# Designing an antibody Fv against a bacterial Rieske domain protein

An acidic, largely polar surface is a difficult thing to bind. Its carboxylates and exposed backbone are well solvated, so a binder must replace the hydrogen bonds of the water it displaces, with little nonpolar surface to offset the cost. This site on a bacterial Rieske domain-containing protein poses that problem across strands, loops and a short helical segment.

Target sequence: MHATALCPLNDLCNGTIGSAFLENGRRIAIYHVDGNVYATDDRCTHGDASLADEGSLEGHTVECGLHLGAFDVRTGAATSAPCVHAIKTYPVEVRDGQVWLSAEAAACDAT

Starting Fv: VH: QVQLVQSGAEVKKPGASVKVSCKASGYTFINYVINWMRQAPGQGLEWMGWIRVYNGETTYADKFQGRVTFTLDTSISTAYMELSRLRSDDTAVYYCARSTSPRSPFLYWGQGTLVTVSS VL: DVVMTQSPLSLPVTLGQPASISCRSSQSLVRGNGNRKLHWYLQKPGQSPQLLIYLASNRASGVPDRFSGSGSGTDFTLKISRVEAEDVGVYYCMQSLDSRPTFGQGTKLEIK

Structure prediction before any mutation:
């Protein structure tokens, strides 16, 4: 039943974006907002841009480089009008000072 | 306990190349960016560029474009910086530092590597 | 590239007194809804730099609360409320607005 350990919370400064790979090879972006963590697919739904490498996190909103893509990291909802699709989110939690992909999300990704 | 351990001091002649290593431990190497800086004696910090570990993409500061190359050996969690056509003003301490992205602060630094370029 | 200018470059301070260091950028370091891409490092004598303050005002883990950062736009300040002997070293600001960071020239803090 082990969820995937992604990184220590203290490695991810508040207001910054990190990344990790799931067991299926998918890259995810990990967001630290005021002691809470969130995760989405790393690729912006508008193109090839990496949210972890080229995105800008402001509060709970991540902007996709210079593209017209922005998302709420809590829900994956697109926050830019009008043609932006939602981005997939992944349940993550902080446990024992570590950021974990939840066991339920990990099981889903393994199928 | 994240650590970045760099190779030892080097003495080189003008025109030669130097390759500095930065061995990472205590974290998942592929998930981070390695930045390279240098500091000439009595001078400030100067960013040289970064390498994104998972795909090997690099960005070099304009001053070093054409003379610096970043490489990786992920099997031993090690990053390398090679500087060619050395001149006396390349004498400096060279640092590696880890960041979570190209736009993030540098939380962990290597101990530095002194490179001396003299005849 | 974004030019970062620190002042003063040399800062002699009496133990226990406050200190203040200014960092000015050639363009705004504030994105969209307010996130400020400015960081402070301390390099103690003979050591590697260490992160003190990130995103203008957040203390890195283990940094004493006598250190604080403030500012916005192009004008940023690092303050030490009561200087201690261990605070001696060179302080650098660094911007990370885009993927090409740049440092200020450094401010050497010494006990007089």
């Amino acid at each position: 039943m082990h969820a995937t350990a992604l990184c220590p919370l203290n490695d991810l400064c508040n207001g910054t974006i990190g990344s990790a790979f799931l067991e299926n090879g998918r890259r995810i972006a990990i967001y630290h907002v005021d002691g809470n963590v969130y995760a989405t697919d790393d690729r912006c739904t508008h193109g090839d841009a990496s949210l972890a490498d080229e995105g800008s996190l402001e509060g709970h909103t991540v902007e996709c480089g210079l593209h017209l893509g922005a998302f709420d990291v809590r829900t994956g909802a697109a926050t830019s009008a009008p043609c932006v699709h939602a981005i997939k989110t992944y349940p993550v939690e902080v446990r024992d000072g570590q950021v974990w992909l939840s066991a339920e999300a990990a099981a889903c990704d393994a199928t | 306990q994240v650590q970045l351990v760099q190779s030892g001091a080097e003495v080189k002649k003008p025109g030669a190349s130097v390759k500095v290593s930065c061995k990472a431990s205590g974290y998942t190497f592929i998930n981070y960016v390695i930045n390279w800086m240098r500091q000439a004696p009595g001078q400030g910090l100067e960013w040289m560029g970064w390498i994104r570990v998972y795909n090997g993409e690099t960005t070099y500061a304009d001053k070093f474009q054409g003379r610096v190359t970043f490489t990786l050996d992920t099997s031993i969690s090690t990053a390398y910086m090679e500087l060619s056509r050395l001149r006396s003003d390349d004498t400096a301490v060279y640092y590696c530092a880890r960041s979570t992205s190209p736009r993030s602060p540098f939380l962990y630094w290597g101990q530095g590597t002194l490179v001396t370029v003299s005849s | 590239d974004v030019v970062m200018t620190q002042s003063p470059l040399s800062l002699p301070v009496t133990l226990g007194q406050p200190a203040s260091i200014s960092c000015r950028s050639s363009q705004s370091l504030v994105r969209g809804n307010g996130n400020r891409k400015l960081h402070w490092y301390l390099q103690k004598p003979g050591q590697s730099p260490q992160l003190l303050i990130y995103l203008a005002s957040n203390r890195a883990s283990g940094v004493p609360d006598r250190f604080s950062g403030s500012g916005s736009g192009t004008d940023f300040t690092l303050k030490i409320s009561r200087v201690e002997a261990e605070d001696v070293g060179v302080y650098y600001c660094m911007q990370s607005l885009d993927s090409r960071p740049t440092f200020g020239q450094g401010t050497k803090l010494e006990i007089k």

All structures and effects described here are predictions of a structural model, plausible but untested by experiment. Numbering is sequential along each chain, without an antibody scheme. Binder residues carry VH or VL, and unprefixed residues belong to the target.

At the start, VH Arg98 and VH Arg52 form salt bridges with Asp11 and Asp53 respectively, while VH Tyr54 rests against Phe21 and Arg27. CDR-L1 meets Leu57 and Glu58. Each design is made from the running best, initially this Fv, and compared with it.

## Design 1: VH arginine 103 to asparagine, VL glycine 34 to histidine

Predicted affinity is about unchanged, and neither substitution is kept. VH Asn103 loses the arginine's hydrogen bond to the Glu54 backbone, while VL His34 hydrogen-bonds to Glu58, which glycine only grazes. The loss and gain may cancel, or both may matter little.

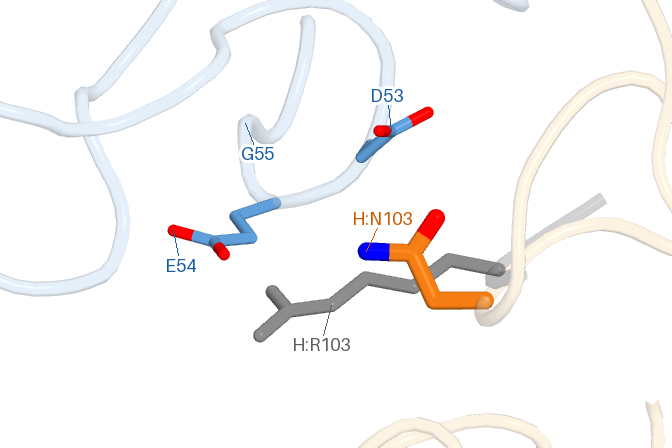
VH arginine 103 to asparagine near Asp53, Glu54 and Gly55, with the old side chain gray, the new one orange and target residues blue. Throughout, dashed lines are the polar contacts of just the one model drawn; a bond that most other predictions lack is treated as absent in the text.

## Design 2: VH serine 101 to aspartate, VH serine 104 to arginine, VH leucine 107 to proline

Predicted affinity falls sharply, and the design is discarded. It has no reliable modelled placement, so its contacts are unknown. VH Ser101 lies near Asp53, where an aspartate could be repelled, and proline could distort the loop where VH Leu107 meets Asp11.

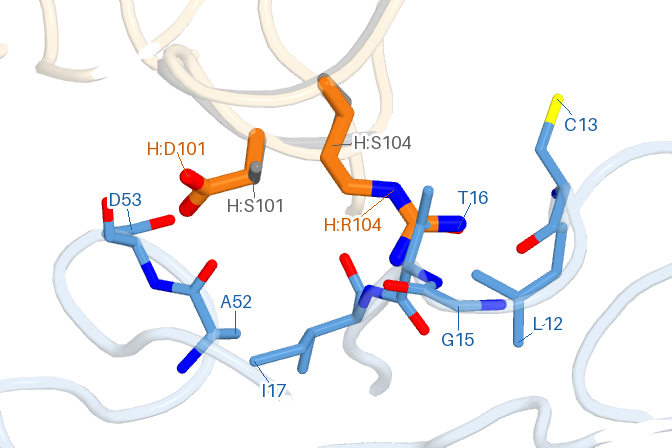
VH serine 104 to arginine and VH serine 101 to aspartate, overlaid on the earlier pose near Ile17 and Asp53.

## Design 3: VH threonine 100 to proline, VH arginine 103 to asparagine

The predicted effect is neutral, so the running best stands. VH Pro100 still lies against Leu12 but loses threonine's hydrogen bond to the Ile17 backbone. VH Asn103 bonds to the backbone of Gly55 in place of Glu54. Neither original bond appears essential.

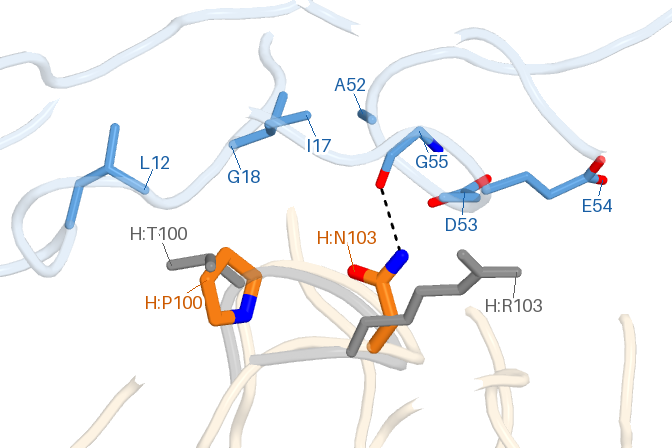
VH threonine 100 to proline and VH arginine 103 to asparagine, with Leu12, Ile17, Glu54 and Gly55.

## Design 4: VH leucine 107 to histidine, VL glycine 32 to asparagine, VL asparagine 35 to arginine

This design is expected to be a weaker binder and is dropped. VL Arg35 keeps a hydrogen bond to the Leu57 backbone and gains a salt bridge with Glu58, while VL Asn32 adds little contact. However, VH His107 gives up the packing on Asp11, VL Leu55 leaves Gly15, and VH Arg103 loses its bond to Glu54. A new charge pair does not guarantee a net gain.

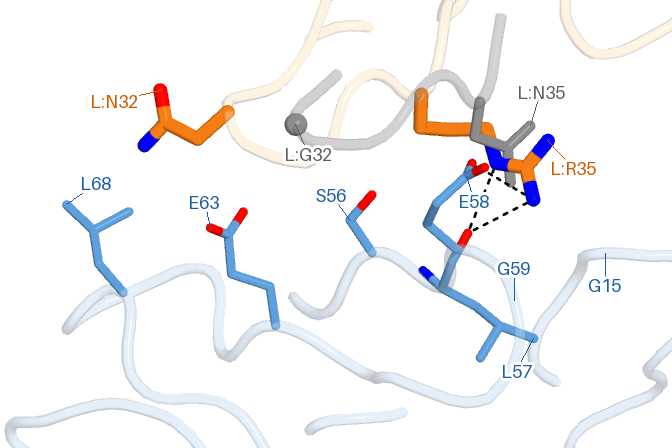
VL asparagine 35 to arginine and VL glycine 32 to asparagine, with Leu57, Glu58 and Glu63.

## Design 5: VH leucine 107 to isoleucine, VL glycine 32 to glutamate

Predicted affinity holds roughly steady, and the pair is not kept. VH Ile107 trades contact with Asp11 for Cys13. VL Glu32 reaches His67, but brings its negative charge close to Glu63, which may offset the added packing.

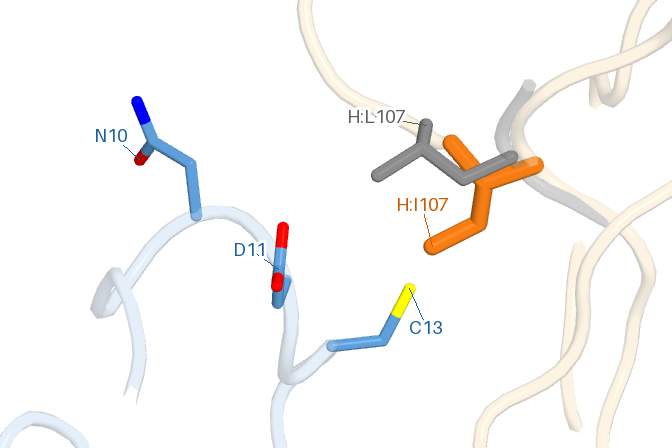
VH leucine 107 to isoleucine beside Asn10, Asp11 and Cys13.

## Design 6: VH asparagine 31 to serine, VH proline 102 to aspartate, VL arginine 31 to phenylalanine

The predicted effect is strongly negative, and nothing carries forward. The model cannot place this Fv with confidence. VH Pro102 sits against Asp53, so an aspartate there plausibly brings like charges together. Shortening VH Asn31, which contacts Ser19 and Ala20, or removing the charge of VL Arg31 could also contribute.

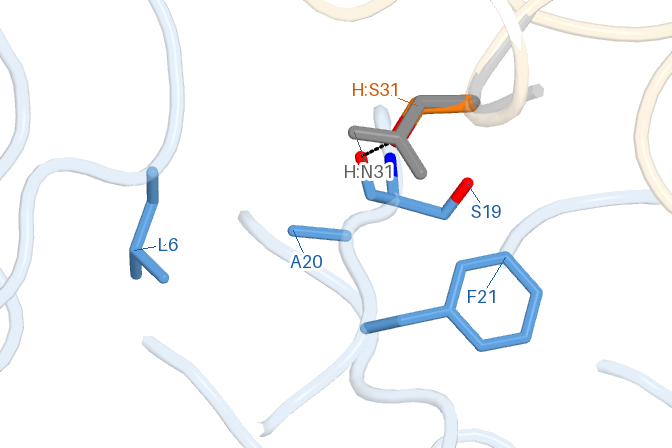
VH asparagine 31 to serine beside Ser19, Ala20 and Phe21.

## Design 7: VH tyrosine 54 to aspartate, VL glycine 34 to aspartate, VL leucine 55 to tryptophan

These substitutions are expected to reduce affinity greatly and are rejected. No dependable complex emerges, and each is suspect. VH Asp54 removes the ring that meets Phe21 and Arg27, VL Asp34 adds an acid near Glu58, and VL Trp55 may be too bulky beside Gly15.

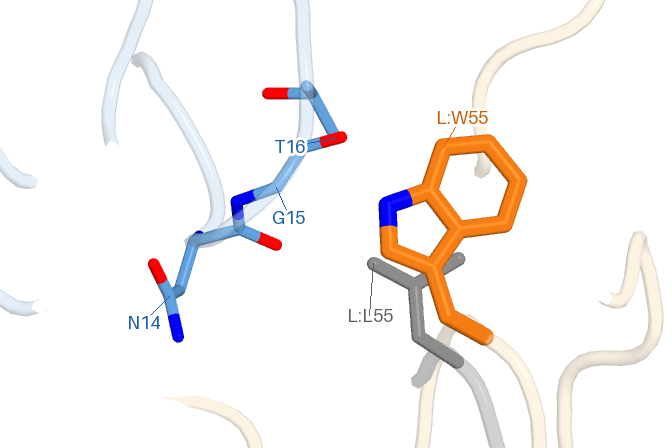
VL leucine 55 to tryptophan beside Asn14, Gly15 and Thr16.

## Design 8: VH tyrosine 54 to arginine, VL arginine 31 to tyrosine

A far weaker binder is predicted, so the starting Fv remains the running best. The binding geometry is again uncertain. VH Arg54 would replace aromatic packing with a positive charge near Arg27, although the loss of VL Arg31 beside an acidic stretch may also matter.

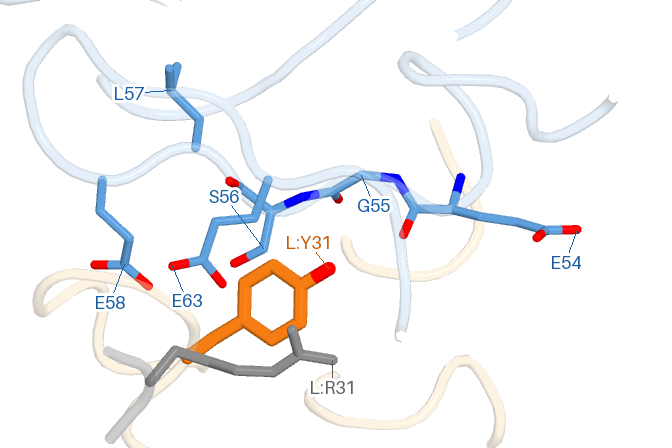
VL arginine 31 to tyrosine, overlaid on the earlier pose near Ser56, Glu58 and Glu63.

## Design 9: VH threonine 100 to proline, VH proline 105 to leucine

Predicted affinity rises, and this becomes the running best. Where VH Pro105 only brushes Thr16, leucine settles against Cys13, joined by VH Leu107. This nonpolar contact apparently outweighs the lost hydrogen bonds to the Ile17 and Glu54 backbones. Since VH Pro100 also appears in the neutral design 3, the leucine is the likelier contributor, though it is not tested alone.

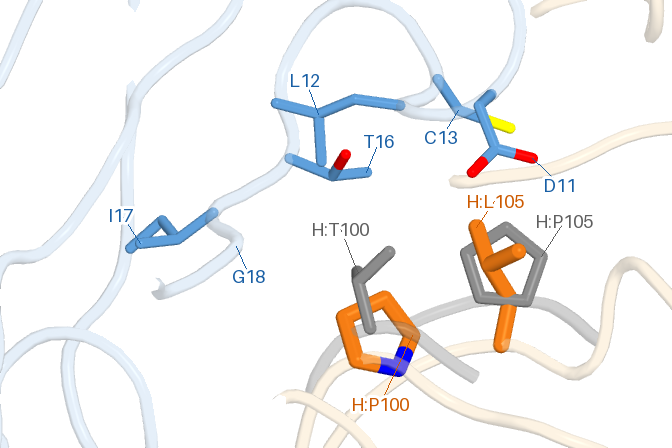
VH threonine 100 to proline and VH proline 105 to leucine, with Leu12, Cys13, Thr16 and Ile17.

## Design 10: VH arginine 98 to lysine, VH tyrosine 108 to asparagine

Little change in affinity is expected, and design 9 stays. VH Lys98 preserves the salt bridge with Asp11, suggesting that either cation can serve. The hydrogen bond from VH Tyr108 to Asp11 disappears, as does the leucine packing on Cys13, perhaps compensated by VH Tyr32 closing against Asp11.

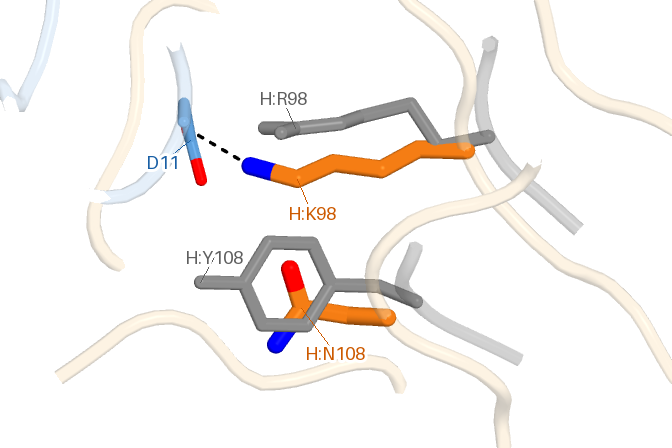
VH arginine 98 to lysine and VH tyrosine 108 to asparagine around Asp11.

## Design 11: VH proline 102 to phenylalanine, VH serine 104 to proline, VL asparagine 33 to lysine

The predicted effect is negative, and the set is dropped. VL Asn33 hydrogen-bonds to Ser56 and lies against Glu58, whereas lysine only skims Glu58 and Glu63 despite its complementary charge. VH Phe102 retains contact with Asp53, and VH Pro104 stays off the target. VH Leu107 leaves Cys13, possibly because CDR-H3 changes shape.

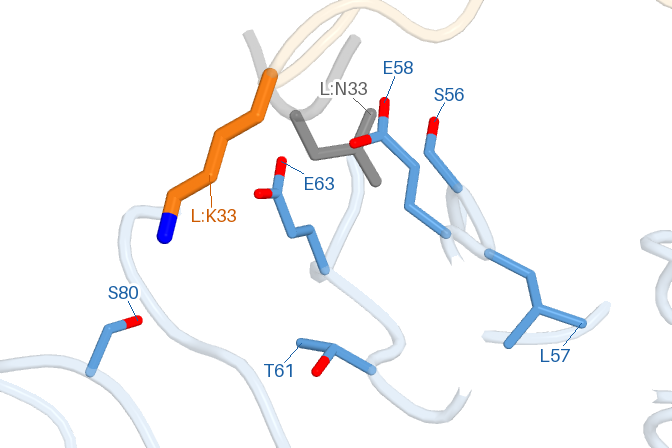
VL asparagine 33 to lysine near Ser56, Glu58 and Glu63.

## Design 12: VH asparagine 31 to histidine, VH tyrosine 108 to serine, VL asparagine 35 to arginine

Predicted affinity falls, leaving the running best in place. VH His31 shifts its hydrogen bonding from Ser19 to the Phe21 backbone, and VH Ser108 no longer reaches Asp11. VL Arg35 exchanges a hydrogen bond to Ser56 for a salt bridge with Glu58. As in design 4, that bridge comes with a net loss, though other substitutions accompany it both times.

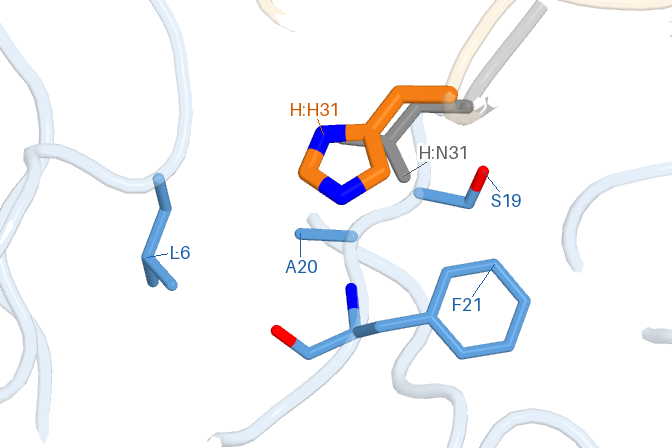
VH asparagine 31 to histidine beside Ser19, Ala20 and Phe21.

## Design 13: VL glycine 34 to asparagine, VL asparagine 58 to lysine

This pair is expected to enhance affinity and joins the running best. The VL Asn34 backbone hydrogen-bonds to Glu58, although VL Asn33 releases Ser56. VL Lys58 scarcely reaches Asn14, but its charge may suit the acidic target. Histidine at VL position 34 makes a similar bond in the neutral design 1, so that bond alone may not explain the gain.

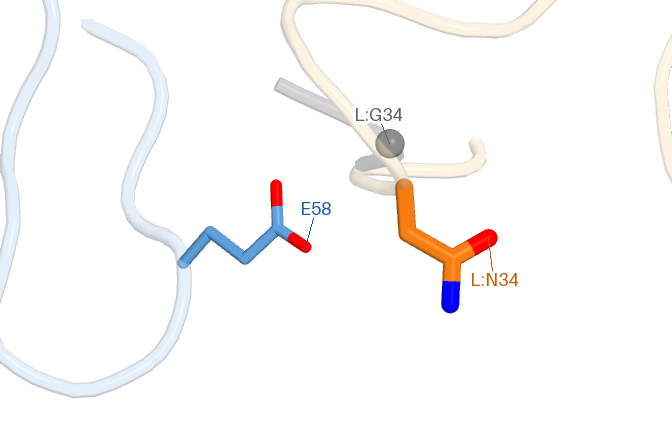
VL glycine 34 to asparagine beside target Glu58.

## Design 14: VH proline 102 to phenylalanine, VL aspartate 98 to asparagine

A weaker binder is expected, and neither substitution is retained. VL position 98 has no lasting target contact with either side chain. VH Phe102 still meets Asp53, but VH Asn31 shifts from Ser19 toward Phe21 and VL Leu55 leaves Gly15. The larger ring may alter how the Fv sits.

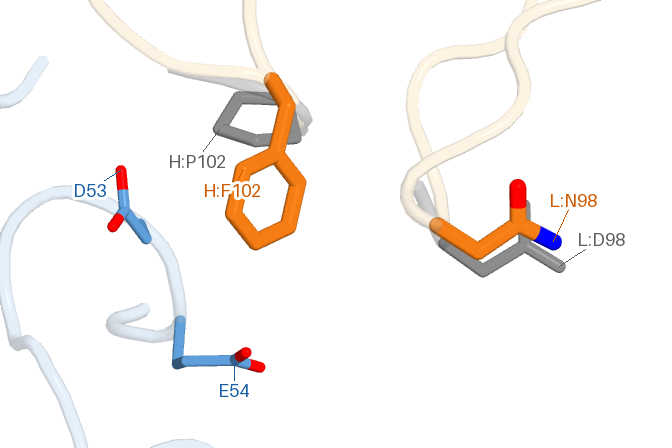
VH proline 102 to phenylalanine and VL aspartate 98 to asparagine, with Asp53 and Glu54.

## Design 15: VH asparagine 55 to aspartate, VH serine 104 to glycine, VL serine 96 to threonine

The predicted effect is positive, and all three enter the running best. None of these positions contacts the target steadily, before or after, so the benefit is presumably indirect. VH Arg103 regains its hydrogen bond to the Glu54 backbone, and VL Asn35 and VL Lys37 bond to Ser56. Glycine may let CDR-H3 relax, but the contributions cannot be separated.

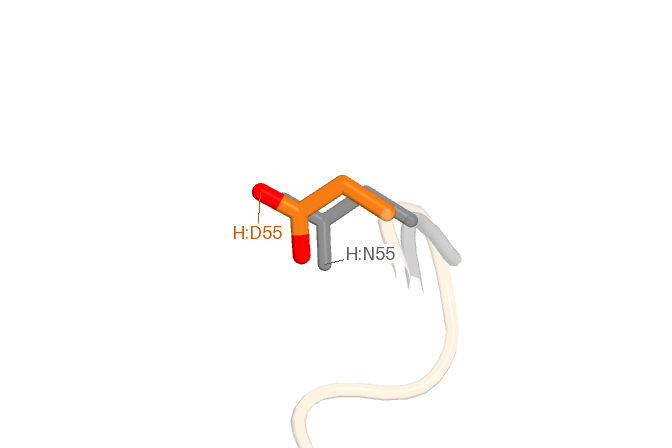
VH asparagine 55 to aspartate, with no target residue close enough to draw.

## Design 16: VH proline 102 to phenylalanine, VL asparagine 33 to arginine, VL lysine 58 to asparagine

Together these are expected to reduce affinity, and they are set aside. VH Phe102 spreads across Asp53 and Glu54, but VL Arg33 loses the backbone hydrogen bond to Glu58. VL Asn35 also releases Ser56, and VL Leu55 leaves Gly15. Reverting VL Lys58 removes a potentially useful positive charge.

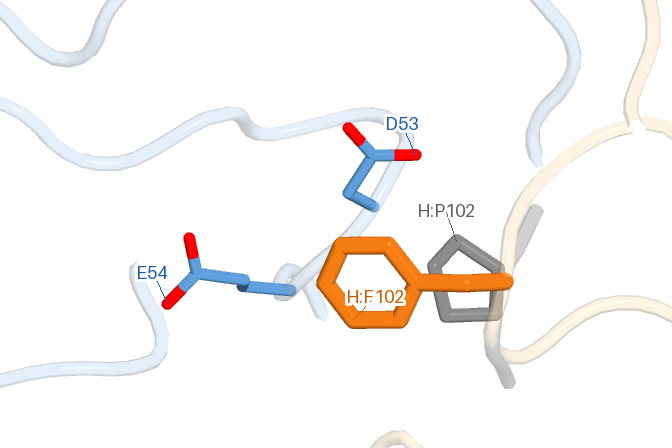
VH proline 102 to phenylalanine beside Asp53 and Glu54.

## Design 17: VH proline 102 to phenylalanine, VH arginine 103 to asparagine

Predicted affinity falls, and the pair is not adopted. VH Phe102 again covers Asp53 and Glu54, VH Asn103 bonds to the backbone of Asp53 instead of Glu54, and VL Lys37 loses Ser56. Because VH Asn103 is tolerated in designs 1 and 3, suspicion rests on the phenylalanine. Proline's rigidity may matter more here than extra contact.

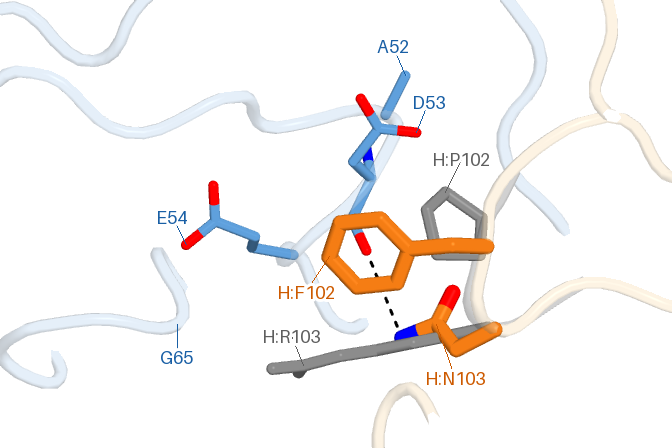
VH arginine 103 to asparagine and VH proline 102 to phenylalanine near Ala52, Asp53 and Glu54.

## What this target asks of a binder

Design 15 is the overall best and is predicted to bind far more strongly than the starting Fv. It carries Asp55, Pro100, Gly104 and Leu105 in VH, and Asn34, Lys58 and Thr96 in VL.

Final Fv: VH: QVQLVQSGAEVKKPGASVKVSCKASGYTFINYVINWMRQAPGQGLEWMGWIRVYDGETTYADKFQGRVTFTLDTSISTAYMELSRLRSDDTAVYYCARSPSPRGLFLYWGQGTLVTVSS VL: DVVMTQSPLSLPVTLGQPASISCRSSQSLVRGNNNRKLHWYLQKPGQSPQLLIYLASKRASGVPDRFSGSGSGTDFTLKISRVEAEDVGVYYCMQTLDSRPTFGQGTKLEIK

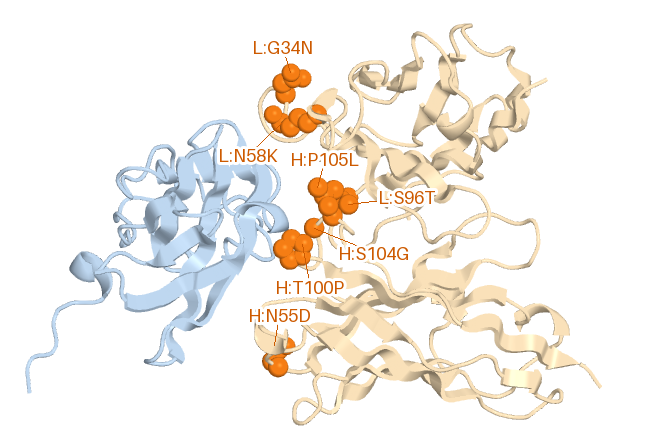
The final complex, with the target pale blue, the binder pale orange and side chains that differ from the start as orange spheres.

The predictions favor well-placed cations opposite the target's acids: VH Arg98 (or lysine) at Asp11, VH Arg52 at Asp53 and VL Arg31 at Glu63. VH Tyr32 and VH Tyr108 add hydrogen bonds to Asp11. Along Ser56 to Glu58, they favor compact, neutral asparagines at VL positions 33 to 35, where much of the bonding involves backbone, with support from VL Lys37.

Nonpolar and aromatic side chains complete the modelled interface. VH Leu105, VH Leu107 and VL Tyr54 gather around Cys13, VL Leu55 covers Gly15, and VH Ile30 and VH Tyr54 meet Phe21. Proline is favored at VH position 102, against Asp53.

Predicted affinity is lower in designs that put acids at VH position 101 or 102, phenylalanine at VH position 102, a charge in place of VH Tyr54, or long cations at VL position 33 or 35. Each warning comes from combined substitutions, but together they suggest that complementary charge helps only when the loops keep their fit.